The target is bacterial single-stranded DNA-binding protein.

Target sequence: MNSVNKVILIGNVGKDPEVRYLEGNVPVCRFPLATSESYRNRSGENVTQTEWHNIVLWRGLAEIAQKFVKKGTPLYIEGRISTRSFDDRDGNKRYITEIVASNMILLGRRPEQQGPDEGKPVTDVETGEPHISEGQPTQPSDDDLPF

Starting minibinder sequence: SHEERDRRIVEGMREAGREFKERAVELVEDLPSEARELFTQQMNAESVQEARKTLIDILTFLSFEGKDELANEFSRKMLEIQ

Folding the sequences together gives this model.
């Protein structure tokens, strides 16, 4: 049997990531990601429609997001859809859909020319980015998922 | 064989789902129904892929609902199964 569950998104982070740690120092991170589409309706008006996506990251991706992802950050996300359901307290079935990421790329939309404040760094203690050690933390495999 | 190993993993994950569904009533007074439904999905999983998806959903939900002890117990159980 053949099936595909793949999502590819480019958008902007809606609020700062929320991060939790499981035992064994295993991080999990979530945040909303906005994607927008603009078109002209029959009345000739420009309309922008925004879709919100619930992004979930584990392990290396979560660590990168904790350090470098903030509200407004432009991201490329690759992952899969996972939908779950539950009954609310009125007995109505509710559904939550999340994108469990397998890859994240920081798109680096920095207007670097806007901002060297007189040439002094804002902070000299923080290198300001995840350093690439032996492995690229921006592209964990499925083996970096909790299982 | 791969199929036999996969079957054992699925059966182990299904058993963990049943165990934790039964224990959730005893362990957490205000556990949302979502957790019970997720454990039900785990005990009914029919493939490794399905069981792994449900495992991730369980850990994600419990972690962000502040049920850290239950999440850690479930995670430990799943690591024993592989």
């Amino acid at each position: 049997m053949n099936s595909v569950n793949k999502v590819i998104l480019i958008g902007n982070v809606g609020k700062d990531p929320e991060v939790r740690y499981l035992e064994g120092n295993v991080p999990v991170c979530r945040f909303p990601l906005a994607t927008s589409e603009s078109y002209r309706n029959r009345s000739g008006e420009n309309v922008t429609q925004t879709e919100w996506h619930n992004i979930v990251l584990w392990r290396g991706l979560a660590e990168i997001a904790q350090k470098f992802v903030k509200k407004g950050t432009p991201l490329y996300i690759e992952g899969r859809i996972s939908t779950r359901s539950f009954d609310d307290r009125d007995g109505n079935k509710r559904y939550i859909t999340e994108i469990v990421a397998s890859n994240m790329i920081l798109l680096g939309r920095r207007p670097e020319q806007q901002g060297p404040d007189e040439g002094k760094p804002v902070t000299d203690v923080e290198t300001g980015e995840p350093h690439i050690s032996e492995g690229q933390p921006t592209q964990p495999s499925d083996d970096d998922l909790p299982f | 064989s791969h199929e036999e190993r996969d079957r054992r993993i699925v059966e182990g994950m299904r058993e963990a789902g049943r165990e934790f569904k039964e224990r959730a009533v005893e362990l957490v007074e205000d556990l949302p129904s979502e957790a019970r439904e997720l454990f039900t999905q785990q005990m009914n999983a029919e493939s490794v892929q399905e069981a792994r998806k449900t495992l991730i959903d369980i850990l994600t939900f419990l972690s962000f609902e502040g049920k850290d002890e239950l999440a850690n117990e479930f995670s430990r159980k799943m690591l024993e199964i592989q």

The structures and binding effects described here are computed predictions and should not be taken as experimental findings.

## Step 1: L55F

With L55F introduced in helix 3, the predicted affinity of the binder falls sharply. L55 rests against target F147, whereas the variant cannot be placed reliably on the target. The larger, more rigid ring probably does not fit the space that leucine occupies. The starting sequence remains the working design.

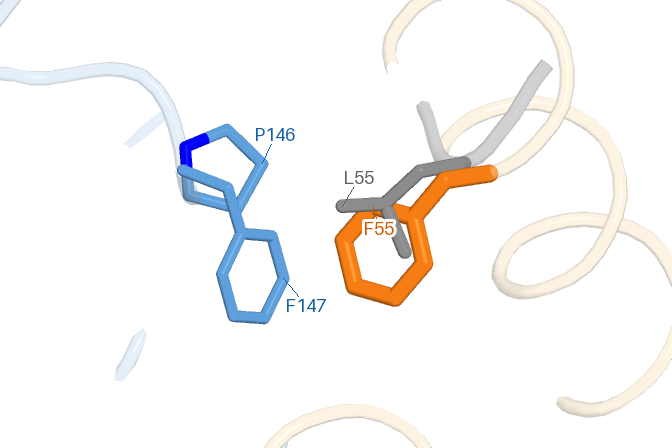
L55F overlaid on the earlier complex near target P146 and F147, with the old side chain gray, the new one orange and target residues blue. Only one of the repeated predictions is pictured each time, with dashes for its possible hydrogen bonds; the text counts only contacts that most of the models share.

## Step 2: S75V

Of the working design and its S75V variant, the working design is predicted to bind far better. S75, in helix 4, only grazes target F147, yet valine leaves no dependable model of the complex. So light a contact does not explain the loss, although branching close to the backbone may crowd the helix. Serine stays.

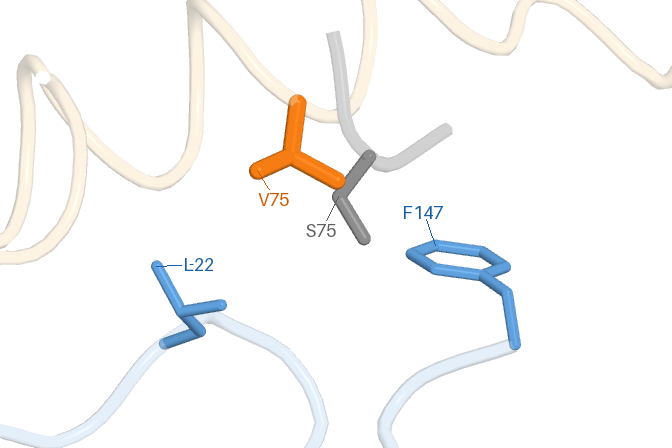
S75V overlaid on the earlier complex, beside target L22 and F147.

## Step 3: G66E

For the G66E variant, the computed strength of binding shrinks. G66 lies in a binder loop, just within reach of target R20, and glutamate forms a salt bridge with that arginine. The new ion pair may be worth less than the backbone freedom that glycine gives the loop. The mutation is set aside.

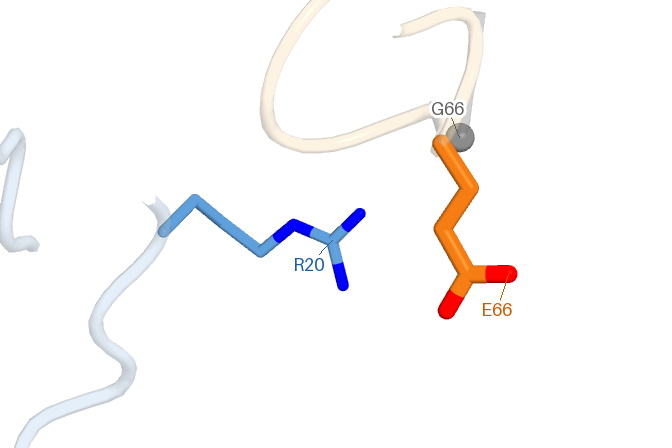
G66E in the binder, with target R20.

## Step 4: S63L

S63L, in helix 3, is predicted to favor binding. Leucine retains the backbone hydrogen bond that serine makes to target R20 and adds packing against R20, Y21, L22 and V28. Elsewhere, binder S75 now meets target L22, and binder R76 lies against target E23. The gain plausibly comes from covering a largely nonpolar patch that serine is too small to fill. This variant becomes the working design.

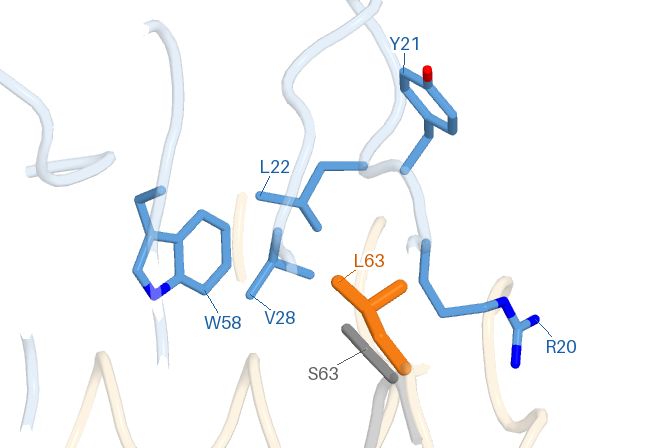
S63L among target R20, Y21, L22, V28 and W58.

## Step 5: S33G

S33G, in helix 2, is expected to raise affinity greatly. Serine hydrogen-bonds to the backbone of target D87, while glycine merely brushes F86 and D87. In exchange, binder L31 gains packing against target F86, and binder E34 against target R84. Removing the side chain may let the neighboring residues settle closer to this strand. S33G is carried forward with S63L.

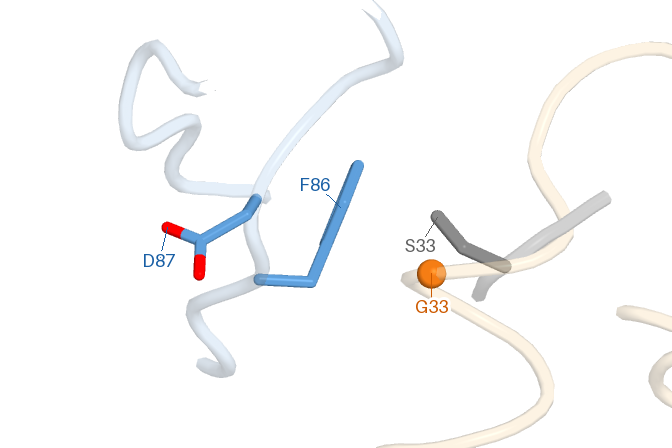
S33G beside target F86 and D87.

## Step 6: L63A

Built from the working design, the L63A variant is predicted to be the weaker binder. Alanine makes a backbone hydrogen bond to target R20 but gives up the packing against R20, Y21, L22 and V28. Binder L59 and S75 also lose their hold on target L22.

New contacts appear, from binder I56 to target V100 and binder A71 to target L22, along with a salt bridge from binder D68 to target R20. They apparently cannot replace the buried leucine, so L63 is kept.

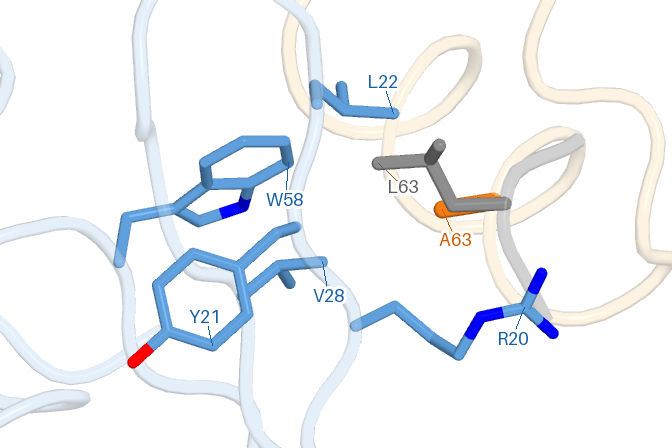
L63A with target R20, Y21, L22, V28 and W58.

## Step 7: N72Y

With N72Y introduced in helix 4, modelled affinity drops steeply. N72 lies against target E23 and hydrogen-bonds to its backbone, while the variant has no convincing bound arrangement. Tyrosine can also donate a hydrogen bond, but its hydroxyl probably sits too far out to replace the short amide. The working design is unchanged.

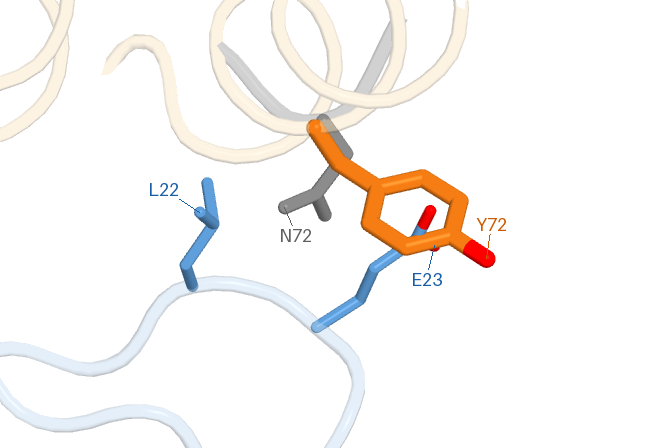
N72Y superimposed on the earlier complex, near target L22 and E23.

## Step 8: L63Q

Between the working design and the L63Q variant, the predictions strongly prefer the working design. Leucine covers target R20, Y21, L22 and V28, and with glutamine the placement of the binder becomes uncertain. Taken with serine and alanine, this suggests that the site needs both bulk and nonpolar character, since a buried amide is costly without polar partners. Leucine stays.

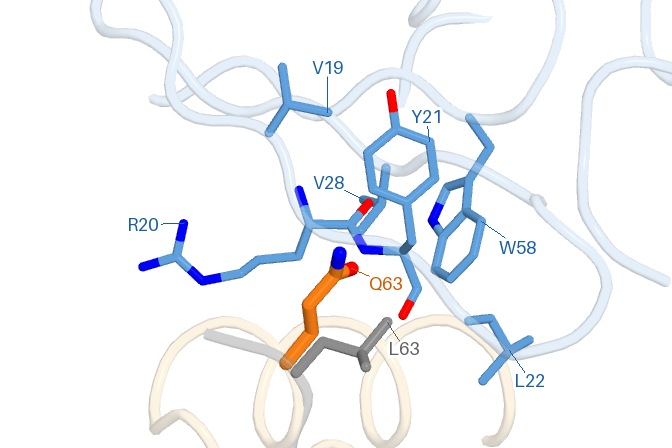
L63Q superimposed on the earlier complex, among target V19, R20, Y21, L22, V28 and W58.

## Step 9: I56V

For the I56V variant, the predicted strength of binding persists at about the same level. In helix 3, isoleucine touches target W58, L145 and P146, whereas valine touches V100 and P146. One set of nonpolar contacts seems to substitute for the other. With no clear gain, the working design keeps I56.

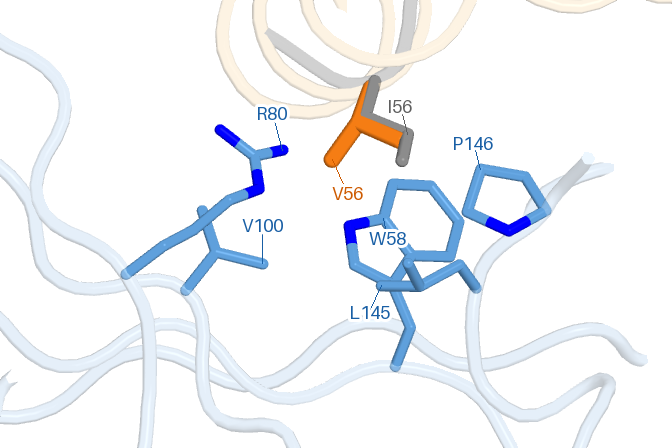
I56V near target W58, R80, V100, L145 and P146.

## Step 10: N72L

N72L is predicted to disfavor binding heavily. No trustworthy complex emerges, and the leucine side chain cannot make the hydrogen bond that asparagine offers to the backbone of target E23. Because leucine is close to asparagine in size, this result and N72Y together point to the need for a precisely placed polar group. N72 is retained.

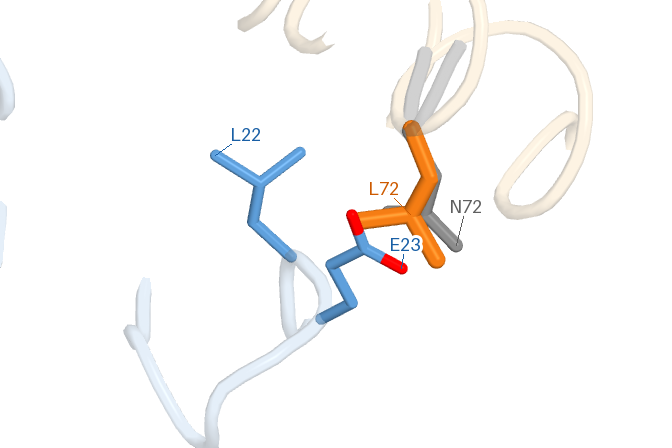
N72L laid over the earlier complex, beside target L22 and E23.

## Step 11: F64Y

F64Y, in helix 3, is expected to lower affinity greatly. F64 nestles among target E18, R20, V28, C29 and R30, but the variant finds no reliable binding position. Tyrosine differs only by a hydroxyl, which suggests that this site lacks either the room or a suitable partner for one. The mutation is dropped.

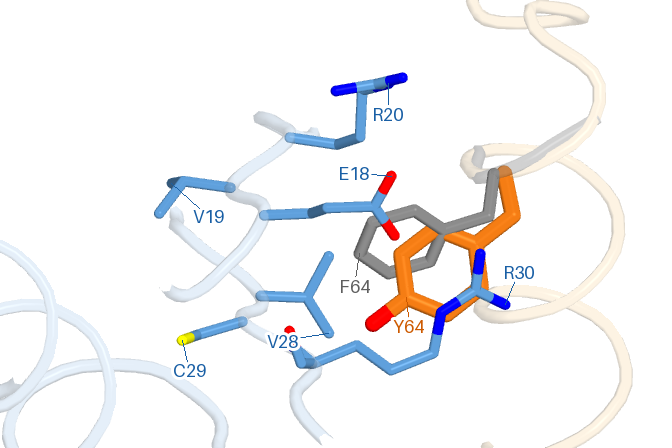
F64Y laid over the earlier complex, among target E18, V19, R20, V28, C29 and R30.

## Step 12: K53R

The K53R variant is predicted to be neither stronger nor weaker than the working design. K53, in helix 3, lies along target R80. Arginine preserves that packing while bringing its positive charge near that of R80. Either long side chain seems able to supply the contact, and the like charges carry no evident net cost. K53 stays.

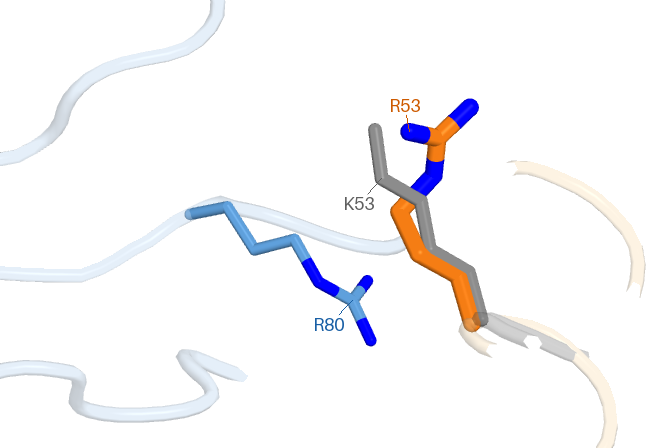
K53R in the binder, next to target R80.

## Step 13: D57Q

With D57Q introduced in helix 3, computed affinity falls. Both residues hydrogen-bond to target S82, and glutamine removes a negative charge close to target E98. However, binder E34, K53 and I56 lose their packing against target R84, R80 and W58, respectively. The longer side chain may shift the binder enough to outweigh any relief from repulsion. Aspartate is kept.

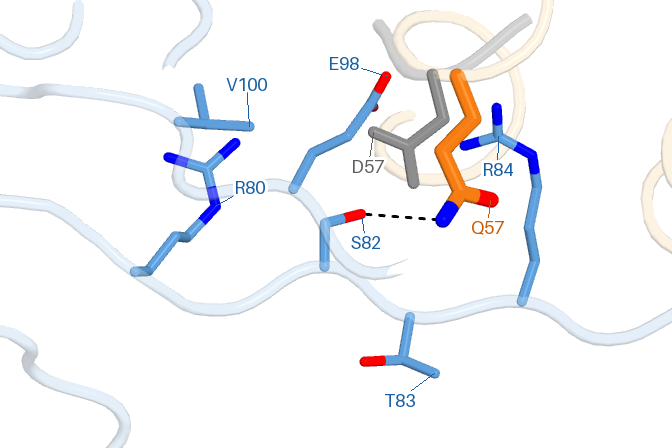
D57Q with target R80, S82, T83, R84, E98 and V100.

## Step 14: A71I

Of the working design and the A71I variant, the better predicted binder by a wide margin is the working design. A71, in helix 4, makes only glancing contact with target L22, and isoleucine yields no well-defined complex. A light contact need not mean spare room, and the branched side chain may crowd its neighbors. Alanine remains.

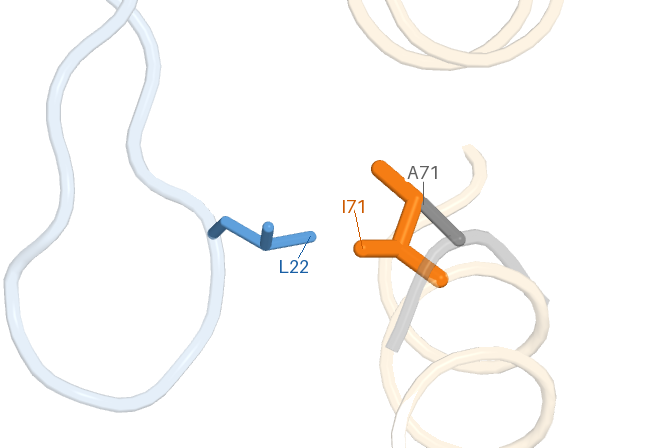
A71I overlaid on the earlier complex, beside target L22.

## Step 15: E37D

For the E37D variant, modelled binding weakens. In the working design, E37 of helix 2 only skims target R84, S85 and F86. Aspartate sits against S85 and F86 and hydrogen-bonds to the F86 backbone, so the contacts do not account for the decline. Its lower helix propensity is one possible cause. The mutation is not carried forward.

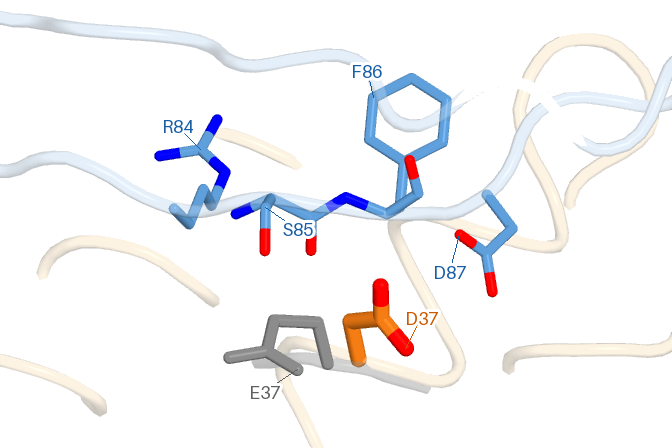
E37D alongside target R84, S85, F86 and D87.

## Step 16: F64I

F64I is predicted to work strongly against binding. The phenylalanine ring spans target E18, R20, V28, C29 and R30, while isoleucine gives no credible bound structure. Together with F64Y, this suggests that the site wants a side chain that is both flat and nonpolar. F64 stays.

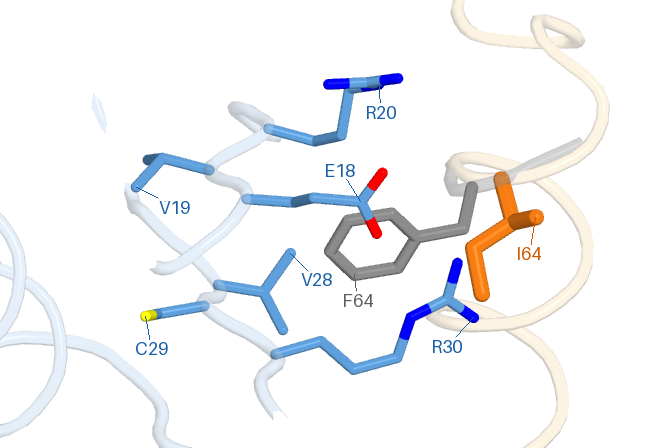
F64I superimposed on the earlier complex, among target E18, V19, R20, V28, C29 and R30.

## What the target wants from a binder

The best design in the series carries S33G and S63L, and it is predicted to bind far better than the start, with a confidently modelled interface.

Final sequence: SHEERDRRIVEGMREAGREFKERAVELVEDLPGEARELFTQQMNAESVQEARKTLIDILTFLLFEGKDELANEFSRKMLEIQ

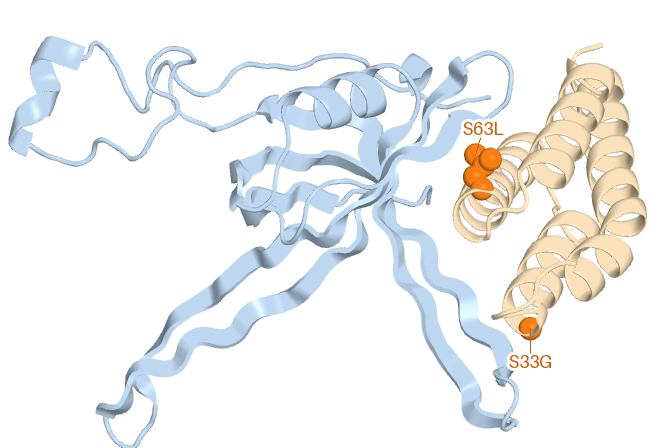
The whole final complex, with the target pale blue, the binder pale orange and the changes S33G and S63L as orange spheres.

The predictions favor a nonpolar face on helix 3, with leucine at 63 covering target Y21, L22 and V28, and phenylalanine at 64 lying against target R20 through to the neighboring V28, C29 and R30. Binder L55, L59, M78 and L79 gather around target F147, while position 56 accepts isoleucine or valine.

Around this core, they favor asparagine at 72 for the backbone of target E23, aspartate at 57 for target S82, and glycine at 33 near target F86. Binder E34 and R76 form salt bridges with target R84 and E23, though neither is varied here. Lysine and arginine serve about equally at 53.

The predictions disfavor added bulk at binder positions 55, 71 and 75, small or polar residues at 63, tyrosine or isoleucine at 64, and loss of the amide at 72. They also prefer glycine to glutamate at 66 and glutamate to aspartate at 37, where an added salt bridge or hydrogen bond comes with weaker predicted binding overall.